# A minibinder against a gammaproteobacterial toxin

The target is a toxin from Gammaproteobacteria.

Target sequence: MSLFLISRAARGDLKNIAAYTQKTWGTEQRRSYIKELDRTFLFLAENPMSGTPCDYIISGLKKHRHESHTIFYENKDNSIFIVRVLHKSMDTESQLEKP

Starting binder sequence: MEFKIRKALRMIEEGIDSDDLFFKVNLLRDGLRVIKKAERLGKNDSEAFKKLKKIVKKLSKVVDSELDPEEKGIKKIMLDD

Predicted starting complex, target first:
């Protein structure tokens, strides 16, 4: 059973995405998009090597694009750790600087 | 089936006190799936199954007490079939 964990920062990212999609396109689009992200997280948990390496930002970091957002994650033993979920237009390096 | 029930039970027992809130949502989803499948297959009378149902109820309450209103909406979407 492959699972994912979500960082505190990524929890905030998800809340912002949910609020934006609901405000912009309504409740059904919010539901659909969040469900797609969830399925993508599960896919990455089962296929952790499918993402593109981002070691130049953080050693061991990987990324995977889903629609307008890029999912940044790290491998854990039997899971993945979702570090951030950022809109493709965001400055990746400034958003991924360790707090 | 009994193997899956015992595995889900062990996973939730080990993870219910985790600080990772959405990890607990993942555990809850898996536990609910195992319960539903066991009931559908009539494999729902063992001691492990009874323990699984009890701990899934407890986990559900823990998750709901820790989520803010917007996060409860996200959890509902994640748990939705």
């Amino acid at each position: 059973m492959s699972l994912f964990l979500i960082s505190r920062a990524a929890r905030g990212d998800l809340k912002n995405i949910a609020a934006y999609t609901q405000k912009t396109w309504g409740t059904e689009q919010r539901r659909s998009y969040i469900k797609e992200l969830d399925r993508t997280f599960l896919f990455l948990a089962e296929n952790p090597m499918s993402g593109t390496p981002c070691d130049y930002i953080i050693s061991g970091l990987k990324k995977h694009r889903h629609e307008s957002h890029t999912i940044f994650y790290e491998n854990k033993d039997n899971s993945i750790f979702i570090v951030r979920v950022l809109h493709k237009s965001m400055d990746t390096e400034s958003q991924l600087e360790k707090p | 089936m009994e193997f899956k029930i015992r595995k889900a039970l062990r996973m939730i027992e080990e993870g219910i006190d985790s600080d990772d809130l959405f990890f607990k949502v993942n555990l809850l989803r898996d536990g609910l799936r195992v319960i539903k499948k066991a009931e559908r297959l009539g494999k729902n009378d063992s001691e492990a199954f009874k323990k699984l149902k009890k701990i899934v109820k407890k986990l559900s309450k823990v998750v709901d007490s820790e989520l803010d209103p917007e996060e409860k909406g996200i959890k509902k979407i994640m748990l939705d079939d």

All structures and outcomes here are computed from models of the interface, and none is measured.

## Helices 2 and 4

The first variant changes the binder's aspartate 30 to alanine in helix 2 and isoleucine 77 to leucine in helix 4. Asp30 rests on target Met1, while Ile77 lies against target Arg31, Ile34 and Lys35. Swapping in the pair is predicted to leave a far weaker binder than the parent, meaning the best design so far, here the starting sequence. The variant cannot be placed reliably on the target, and either mutation could be responsible.

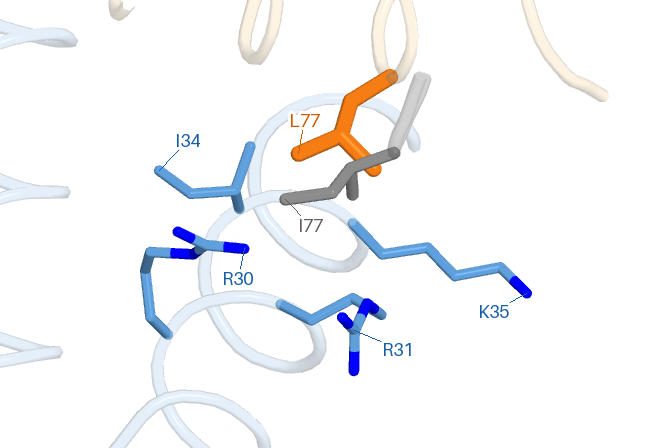
Isoleucine 77 to leucine, with the old side chain gray, the new one orange, and target Arg30, Arg31, Ile34 and Lys35 blue. Throughout, dashed lines are the polar contacts of just the one model drawn; the description keeps to bonds found in a majority of the models.

In helix 2, binder Phe23 sits against Leu3 and Leu5 on a strand of the target. The mutation is phenylalanine 23 to valine, and predicted affinity falls sharply. No dependable complex emerges, but valine is plausibly too short to cover both leucines as the ring does.

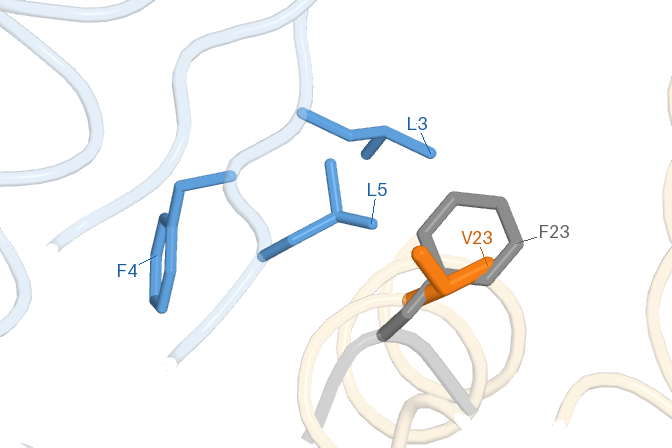
Phenylalanine 23 to valine, overlaid on the parent's pose beside target Leu3, Phe4 and Leu5.

The same helix next takes phenylalanine 22 to valine with leucine 27 to isoleucine. Phe22 leans on target Ile6 and Arg11, whereas Leu27 only grazes target Leu3. The modelled complex is much less tight than the parent's, and its geometry is uncertain. Losing the ring is the more obvious suspect, though this pair cannot establish that.

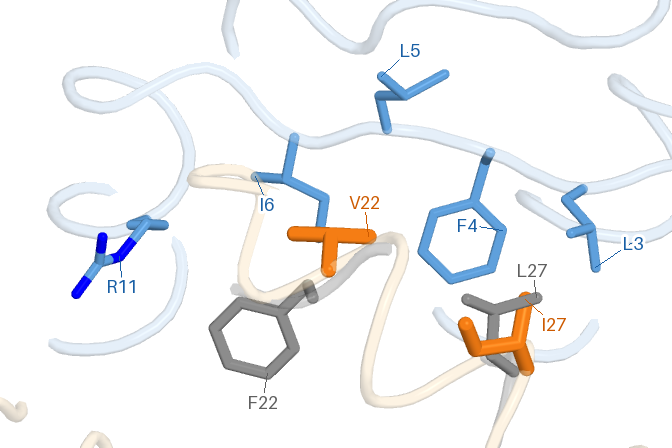
Phenylalanine 22 to valine and leucine 27 to isoleucine, overlaid on the parent's pose near target Leu3, Ile6 and Arg11.

In helix 4, glutamate 71 to tryptophan comes with methionine 78 to glutamine. Glu71 forms a salt bridge with target Arg11 and touches Lys15; Met78 contacts target Phe4 and Asp38, and its backbone hydrogen-bonds to Lys35. This variant is expected to bind far worse. Its contacts are unresolved, but removing a charge pair or making a hydrophobic contact polar could each be costly.

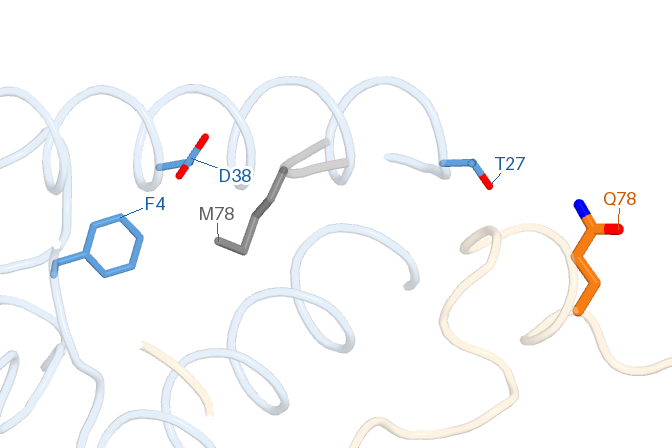
Methionine 78 to glutamine, superimposed on the parent complex near target Phe4 and Asp38.

## The loops and the start of helix 4

Aspartate 20 to asparagine, in a binder loop, is paired with glutamate 70 to aspartate in helix 4. Asp20 lies against target Leu5, and Glu70 against target Lys15. The target is predicted to associate far less readily with this variant than with the parent. One mutation removes a charge and the other shortens a side chain, and without a trustworthy structure the cause stays open.

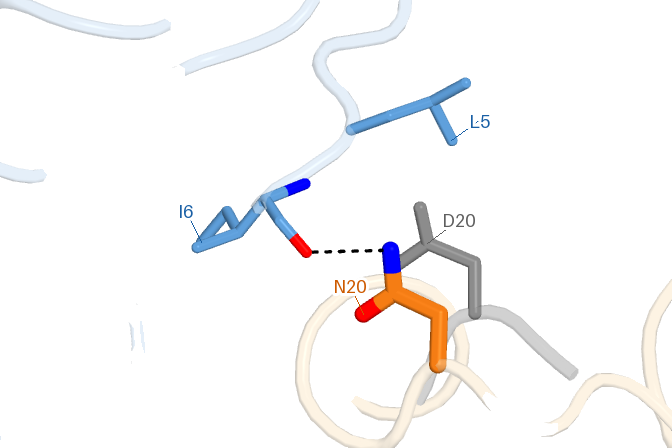
Aspartate 20 to asparagine beside target Leu5 and Ile6.

Binder Glu70, with its contact to target Lys15, now changes alone: glutamate 70 to tryptophan. Swapping in the indole is predicted to weaken binding greatly. No clear binding mode appears. A bulky neutral ring may be a poor substitute for a flexible acid beside a lysine.

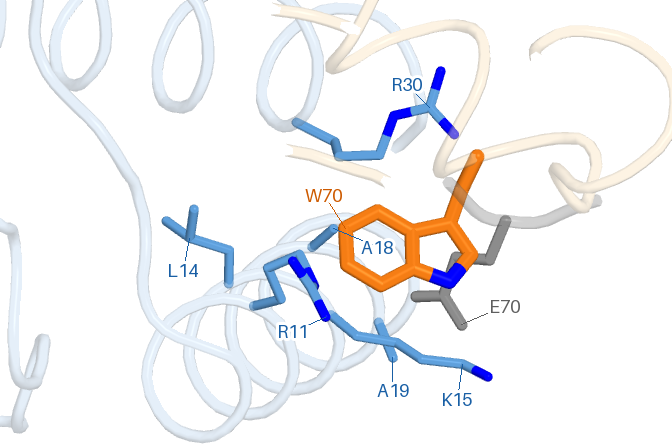
Glutamate 70 to tryptophan among target Arg11, Lys15, Ala18 and Arg30.

Gly73, a turn further along the binder's helix 4, has no consistent contact with the target. With glycine 73 to tryptophan, computed affinity drops steeply. There is no lost contact to explain this and no reliable structure to inspect, though there may simply be too little room for so large a side chain.

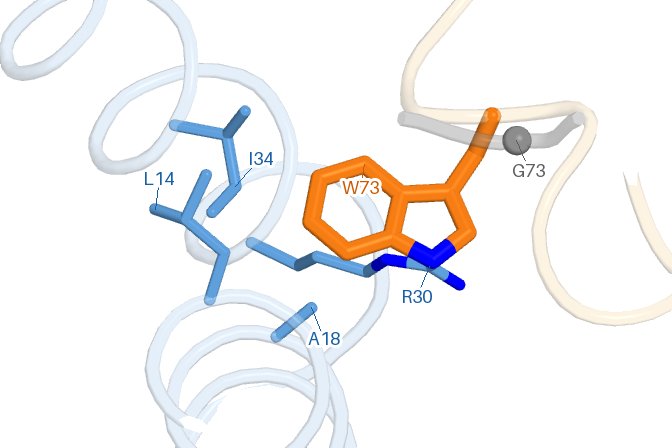
Glycine 73 to tryptophan, overlaid on the parent's pose near target Leu14, Ala18, Arg30 and Ile34.

Aspartate 68 to asparagine alters a binder loop residue that forms a salt bridge with target Lys15. The resulting complex is predicted to hold far less tightly than the parent's, with no settled arrangement. Asparagine has nearly the shape of aspartate, so the negative charge is probably what matters.

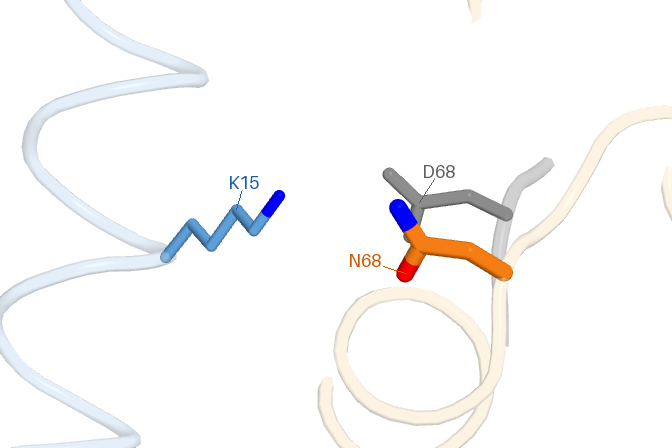
Aspartate 68 to asparagine beside target Lys15.

## The middle of helix 2

Binder Arg29 has mixed surroundings, pairing with target Asp38 while sitting near the like charge of target Lys35. The variant carrying arginine 29 to tyrosine is expected to bind much worse. Its position on the target is uncertain, but the salt bridge seems to be worth more than any relief from repulsion.

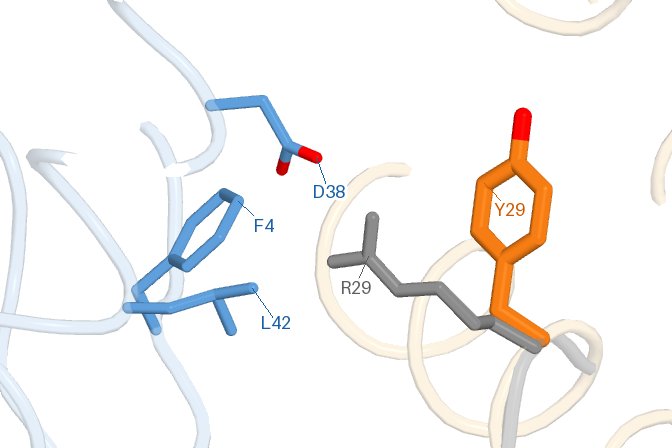
Arginine 29 to tyrosine, superimposed on the parent complex near target Phe4, Asp38 and Leu42.

Next, asparagine 26 to leucine accompanies arginine 29 to alanine. Binder Asn26 touches target Leu3 and Phe4 and hydrogen-bonds to the Phe4 backbone, while Arg29 supplies the bridge to target Asp38. In the prediction, the target associates less readily with this variant than with the parent. The new contacts cannot be read with confidence. Neither replacement side chain can make the original polar interaction, so either could contribute.

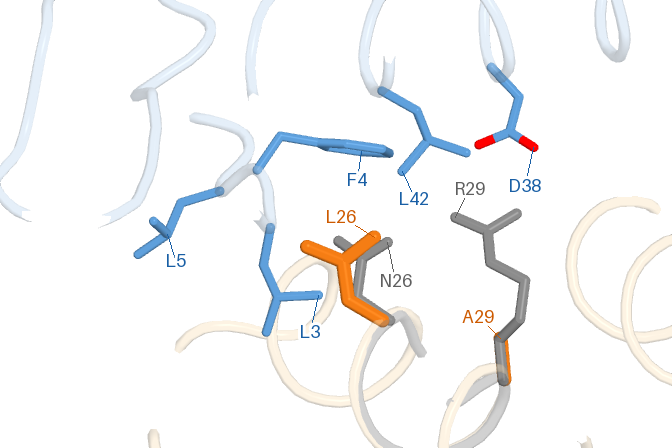
Asparagine 26 to leucine and arginine 29 to alanine, overlaid on the parent's pose near target Leu3, Phe4 and Asp38.

## The C-terminal tail

Aspartate 80 to glutamate lengthens a residue in the binder's tail that makes a salt bridge to target Arg31 and a backbone hydrogen bond to target Lys35. Swapping in glutamate is predicted to give a stronger binder, and this variant becomes the parent. Glu80 keeps both interactions and also lies against Arg31, while elsewhere binder Glu70 gains a salt bridge with target Arg30. The extra methylene probably lets the side chain settle more comfortably along Arg31.

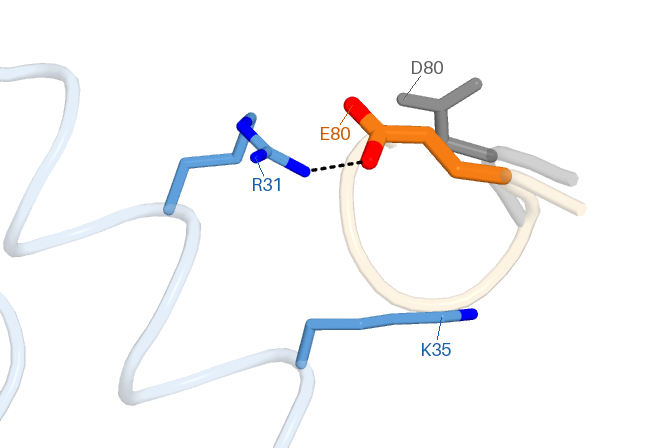
Aspartate 80 to glutamate beside target Arg31 and Lys35.

## Across the target's strand and helices

On this parent, leucine 27 to phenylalanine is combined with isoleucine 74 to valine. Binder Leu27 just brushes target Leu3, and Ile74 in helix 4 nestles against target Leu14, Lys15 and Ala18. With these mutations, predicted affinity falls a long way, and the binder has no well-defined placement. Valine may leave the helical patch underfilled, or phenylalanine may crowd the strand.

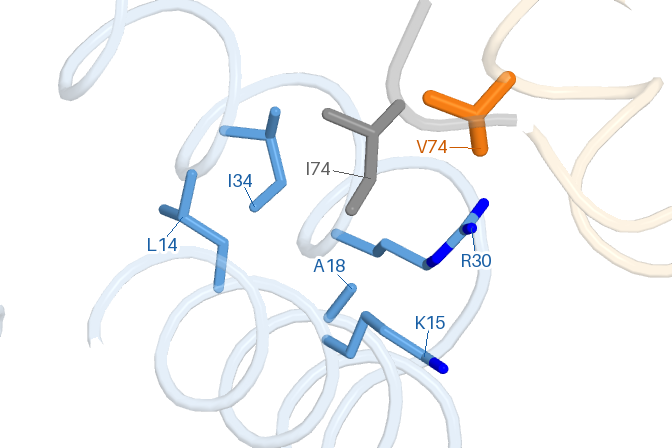
Isoleucine 74 to valine, overlaid on the parent's pose near target Leu14, Lys15 and Ala18.

Aspartate 20 to asparagine returns, now with aspartate 30 to methionine. In the parent, Asp20 touches target Leu5 and hydrogen-bonds to the backbone of target Ile6, and Asp30 rests on target Met1. The modelled complex binds far more tightly than the parent's, and both mutations are carried forward alongside Glu80.

Asn20 and Met30 keep the same partners, and the bridge from binder Glu70 to target Arg30 disappears, so the contacts alone do not explain the gain. Methionine is plausibly a better neighbor than a carboxylate for the greasy side chain of target Met1. Still, neither mutation is tested alone, and Asn20 has now appeared in both a large loss and a large gain.

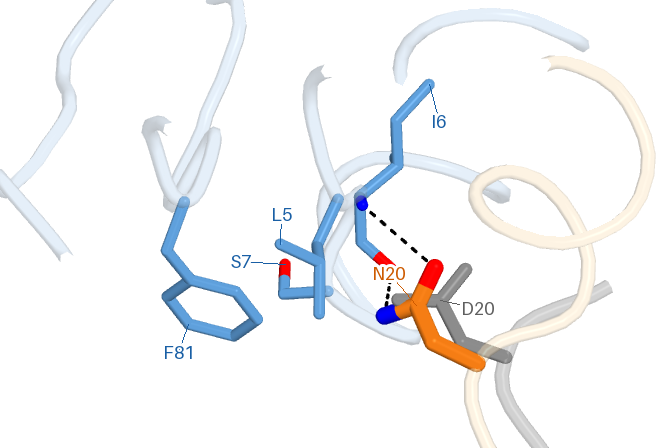
Aspartate 20 to asparagine among target Leu5, Ile6, Ser7 and Phe81.

Another pairing puts arginine 29 to methionine with glycine 73 to glutamate. Binder Arg29 still bridges to target Asp38 near Lys35 and here also touches Leu42, while Gly73 skims target Arg30. This variant is expected to bind far worse than the parent. Met29 hardly reaches Asp38, although Glu73 forms a salt bridge with target Arg30, binder Arg33 picks up Asp38, and binder Lys7 meets target Met1. New salt bridges evidently need not compensate for what is lost. Earlier changes at both positions also fared poorly, so either could be at fault.

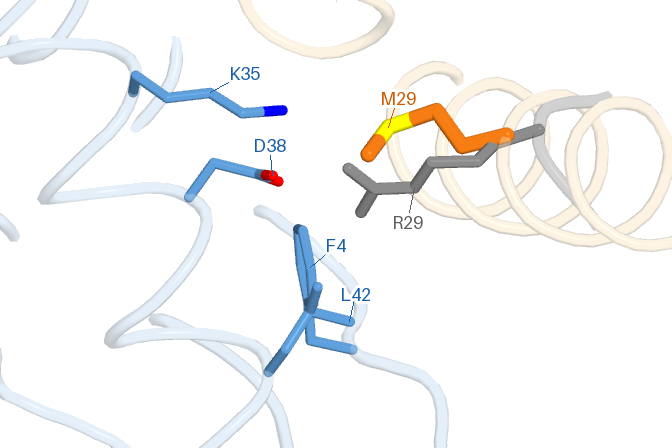
Arginine 29 to methionine near target Phe4, Lys35, Asp38 and Leu42.

## Around target Arg11 and Lys15

Aspartate 68 to tyrosine revisits the binder loop's salt bridge with target Lys15. The target is predicted to associate much less readily with this variant, and no convincing complex forms in the model. Asparagine and tyrosine differ greatly in size yet fare alike here, which again points to the missing charge.

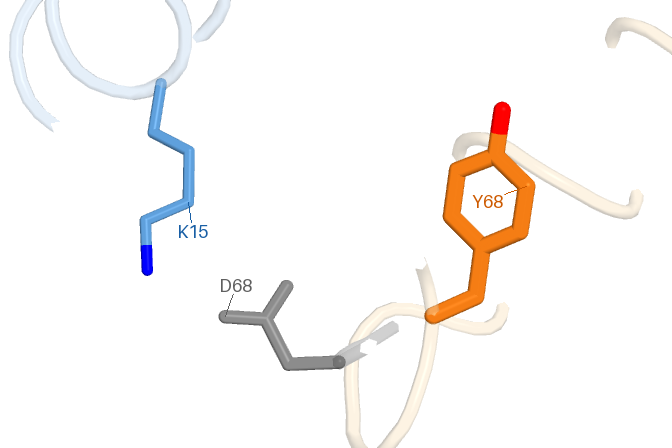
Aspartate 68 to tyrosine, superimposed on the parent complex beside target Lys15.

Phenylalanine 22 to valine now comes alone, replacing the binder ring that lies against target Ile6 and Arg11. Swapping in valine is predicted to leave a far weaker binder, so this mutation is damaging even without a change at position 27. The bound geometry is uncertain, but a small branched side chain probably cannot replace a broad aromatic face against isoleucine and arginine.

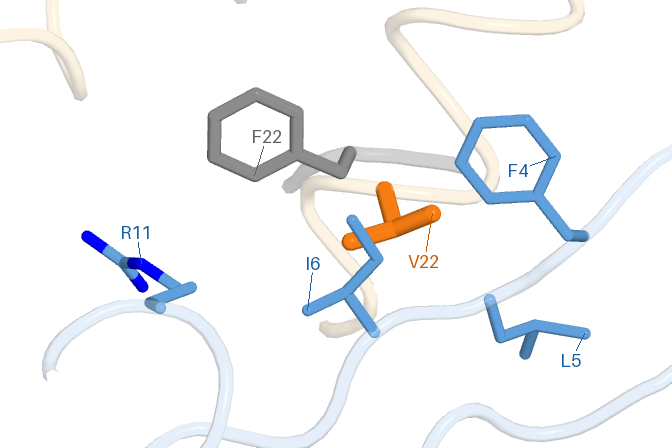
Phenylalanine 22 to valine, overlaid on the parent's pose near target Ile6 and Arg11.

Binder Glu71 pairs with target Arg11 and rests against target Lys15. The mutation is glutamate 71 to histidine, and computed affinity falls heavily, leaving no reliable view of the new contacts. Histidine, like the tryptophan tried here earlier, brings no negative charge to these two basic residues, which is the likely problem.

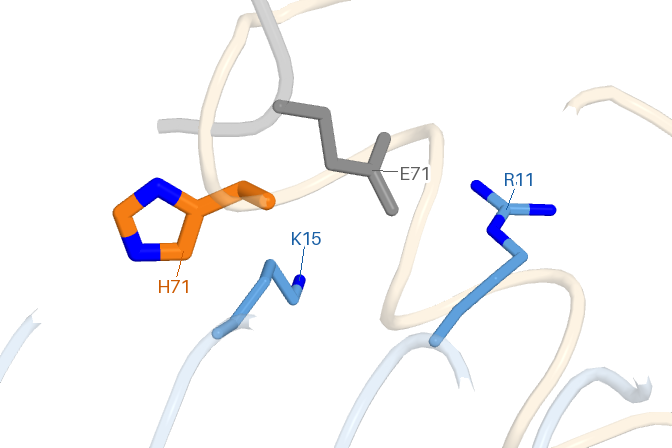
Glutamate 71 to histidine, superimposed on the parent complex near target Arg11 and Lys15.

## Beside target Arg31 and Arg11

Glutamate 80 to glutamine neutralizes the binder tail residue that bridges to target Arg31 and hydrogen-bonds through its backbone to target Lys35. The modelled complex binds about as tightly as the parent's, and Glu80 stays. Gln80 loses the salt bridge but lies along Arg31 and keeps the backbone bond. Since glutamate improves on aspartate and glutamine roughly matches it, reach appears to matter more than charge here.

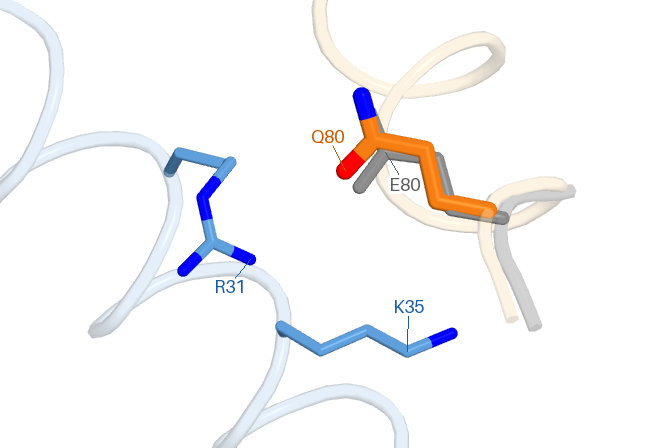
Glutamate 80 to glutamine beside target Arg31 and Lys35.

Leucine 21 to valine shortens a side chain at the start of the binder's helix 2 that presses on target Arg11. This variant is expected to bind better, and it becomes the parent. Val21 makes only glancing contact with Arg11, so added packing does not explain the gain. Perhaps the smaller residue leaves the arginine freer to sit against binder Phe22 and Glu71.

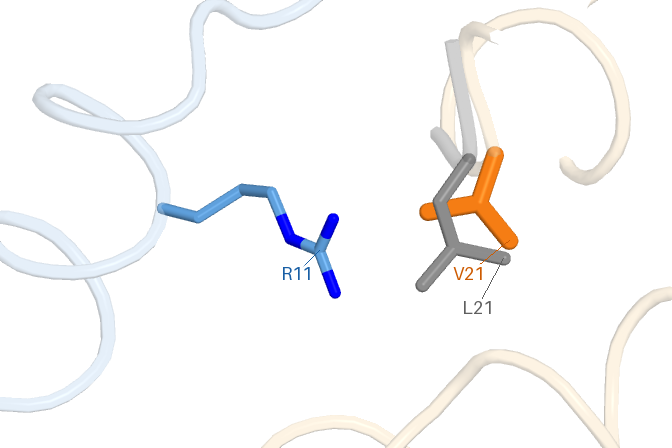
Leucine 21 to valine beside target Arg11.

## The whole interface

The best design combines aspartate 20 to asparagine, leucine 21 to valine, aspartate 30 to methionine and aspartate 80 to glutamate. It is predicted to bind far better than the starting design, and its interface is modelled with confidence.

Final binder sequence: MEFKIRKALRMIEEGIDSDNVFFKVNLLRMGLRVIKKAERLGKNDSEAFKKLKKIVKKLSKVVDSELDPEEKGIKKIMLED

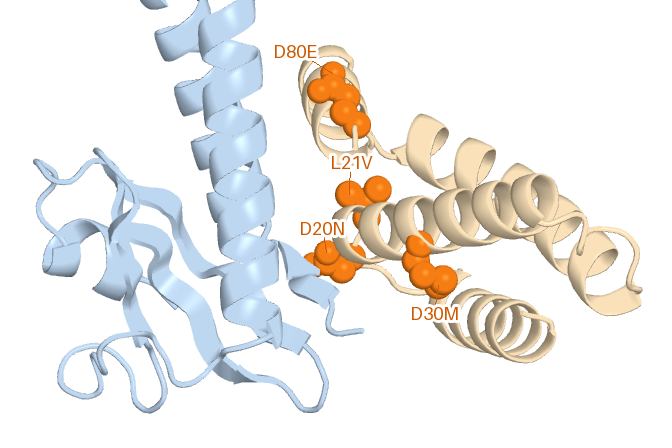
The whole final complex, with the target pale blue, the binder pale orange and the side chains that differ from the start as orange spheres.

Along the target's N-terminal strand, the predictions favor large hydrophobic side chains on helix 2: binder Phe22 against target Ile6 and Arg11, and Phe23 across target Leu3 and Leu5. Binder Asn20 and Asn26 hydrogen-bond to the strand's backbone, and Met30 meets target Met1, although the evidence for these three comes only from paired mutations.

On the target's helices, the predictions favor complementary charges, with binder Asp68 facing target Lys15, Glu71 facing target Arg11, and Arg29 facing target Asp38. Glutamate is also preferred at binder position 70, beside Lys15. Binder Ile74, Ile77 and Met78 provide hydrophobic packing against target Leu14, Ile34 and neighboring side chains, though none is varied alone. Binder position 80 seems to need the reach of glutamate or glutamine toward target Arg31, while position 21 does better with valine than leucine.

The changes to avoid, on these predictions, are shrinking either of the binder's interface phenylalanines to valine, removing the charges at positions 29, 68 and 71, and putting a side chain as bulky as tryptophan at 70 or 73.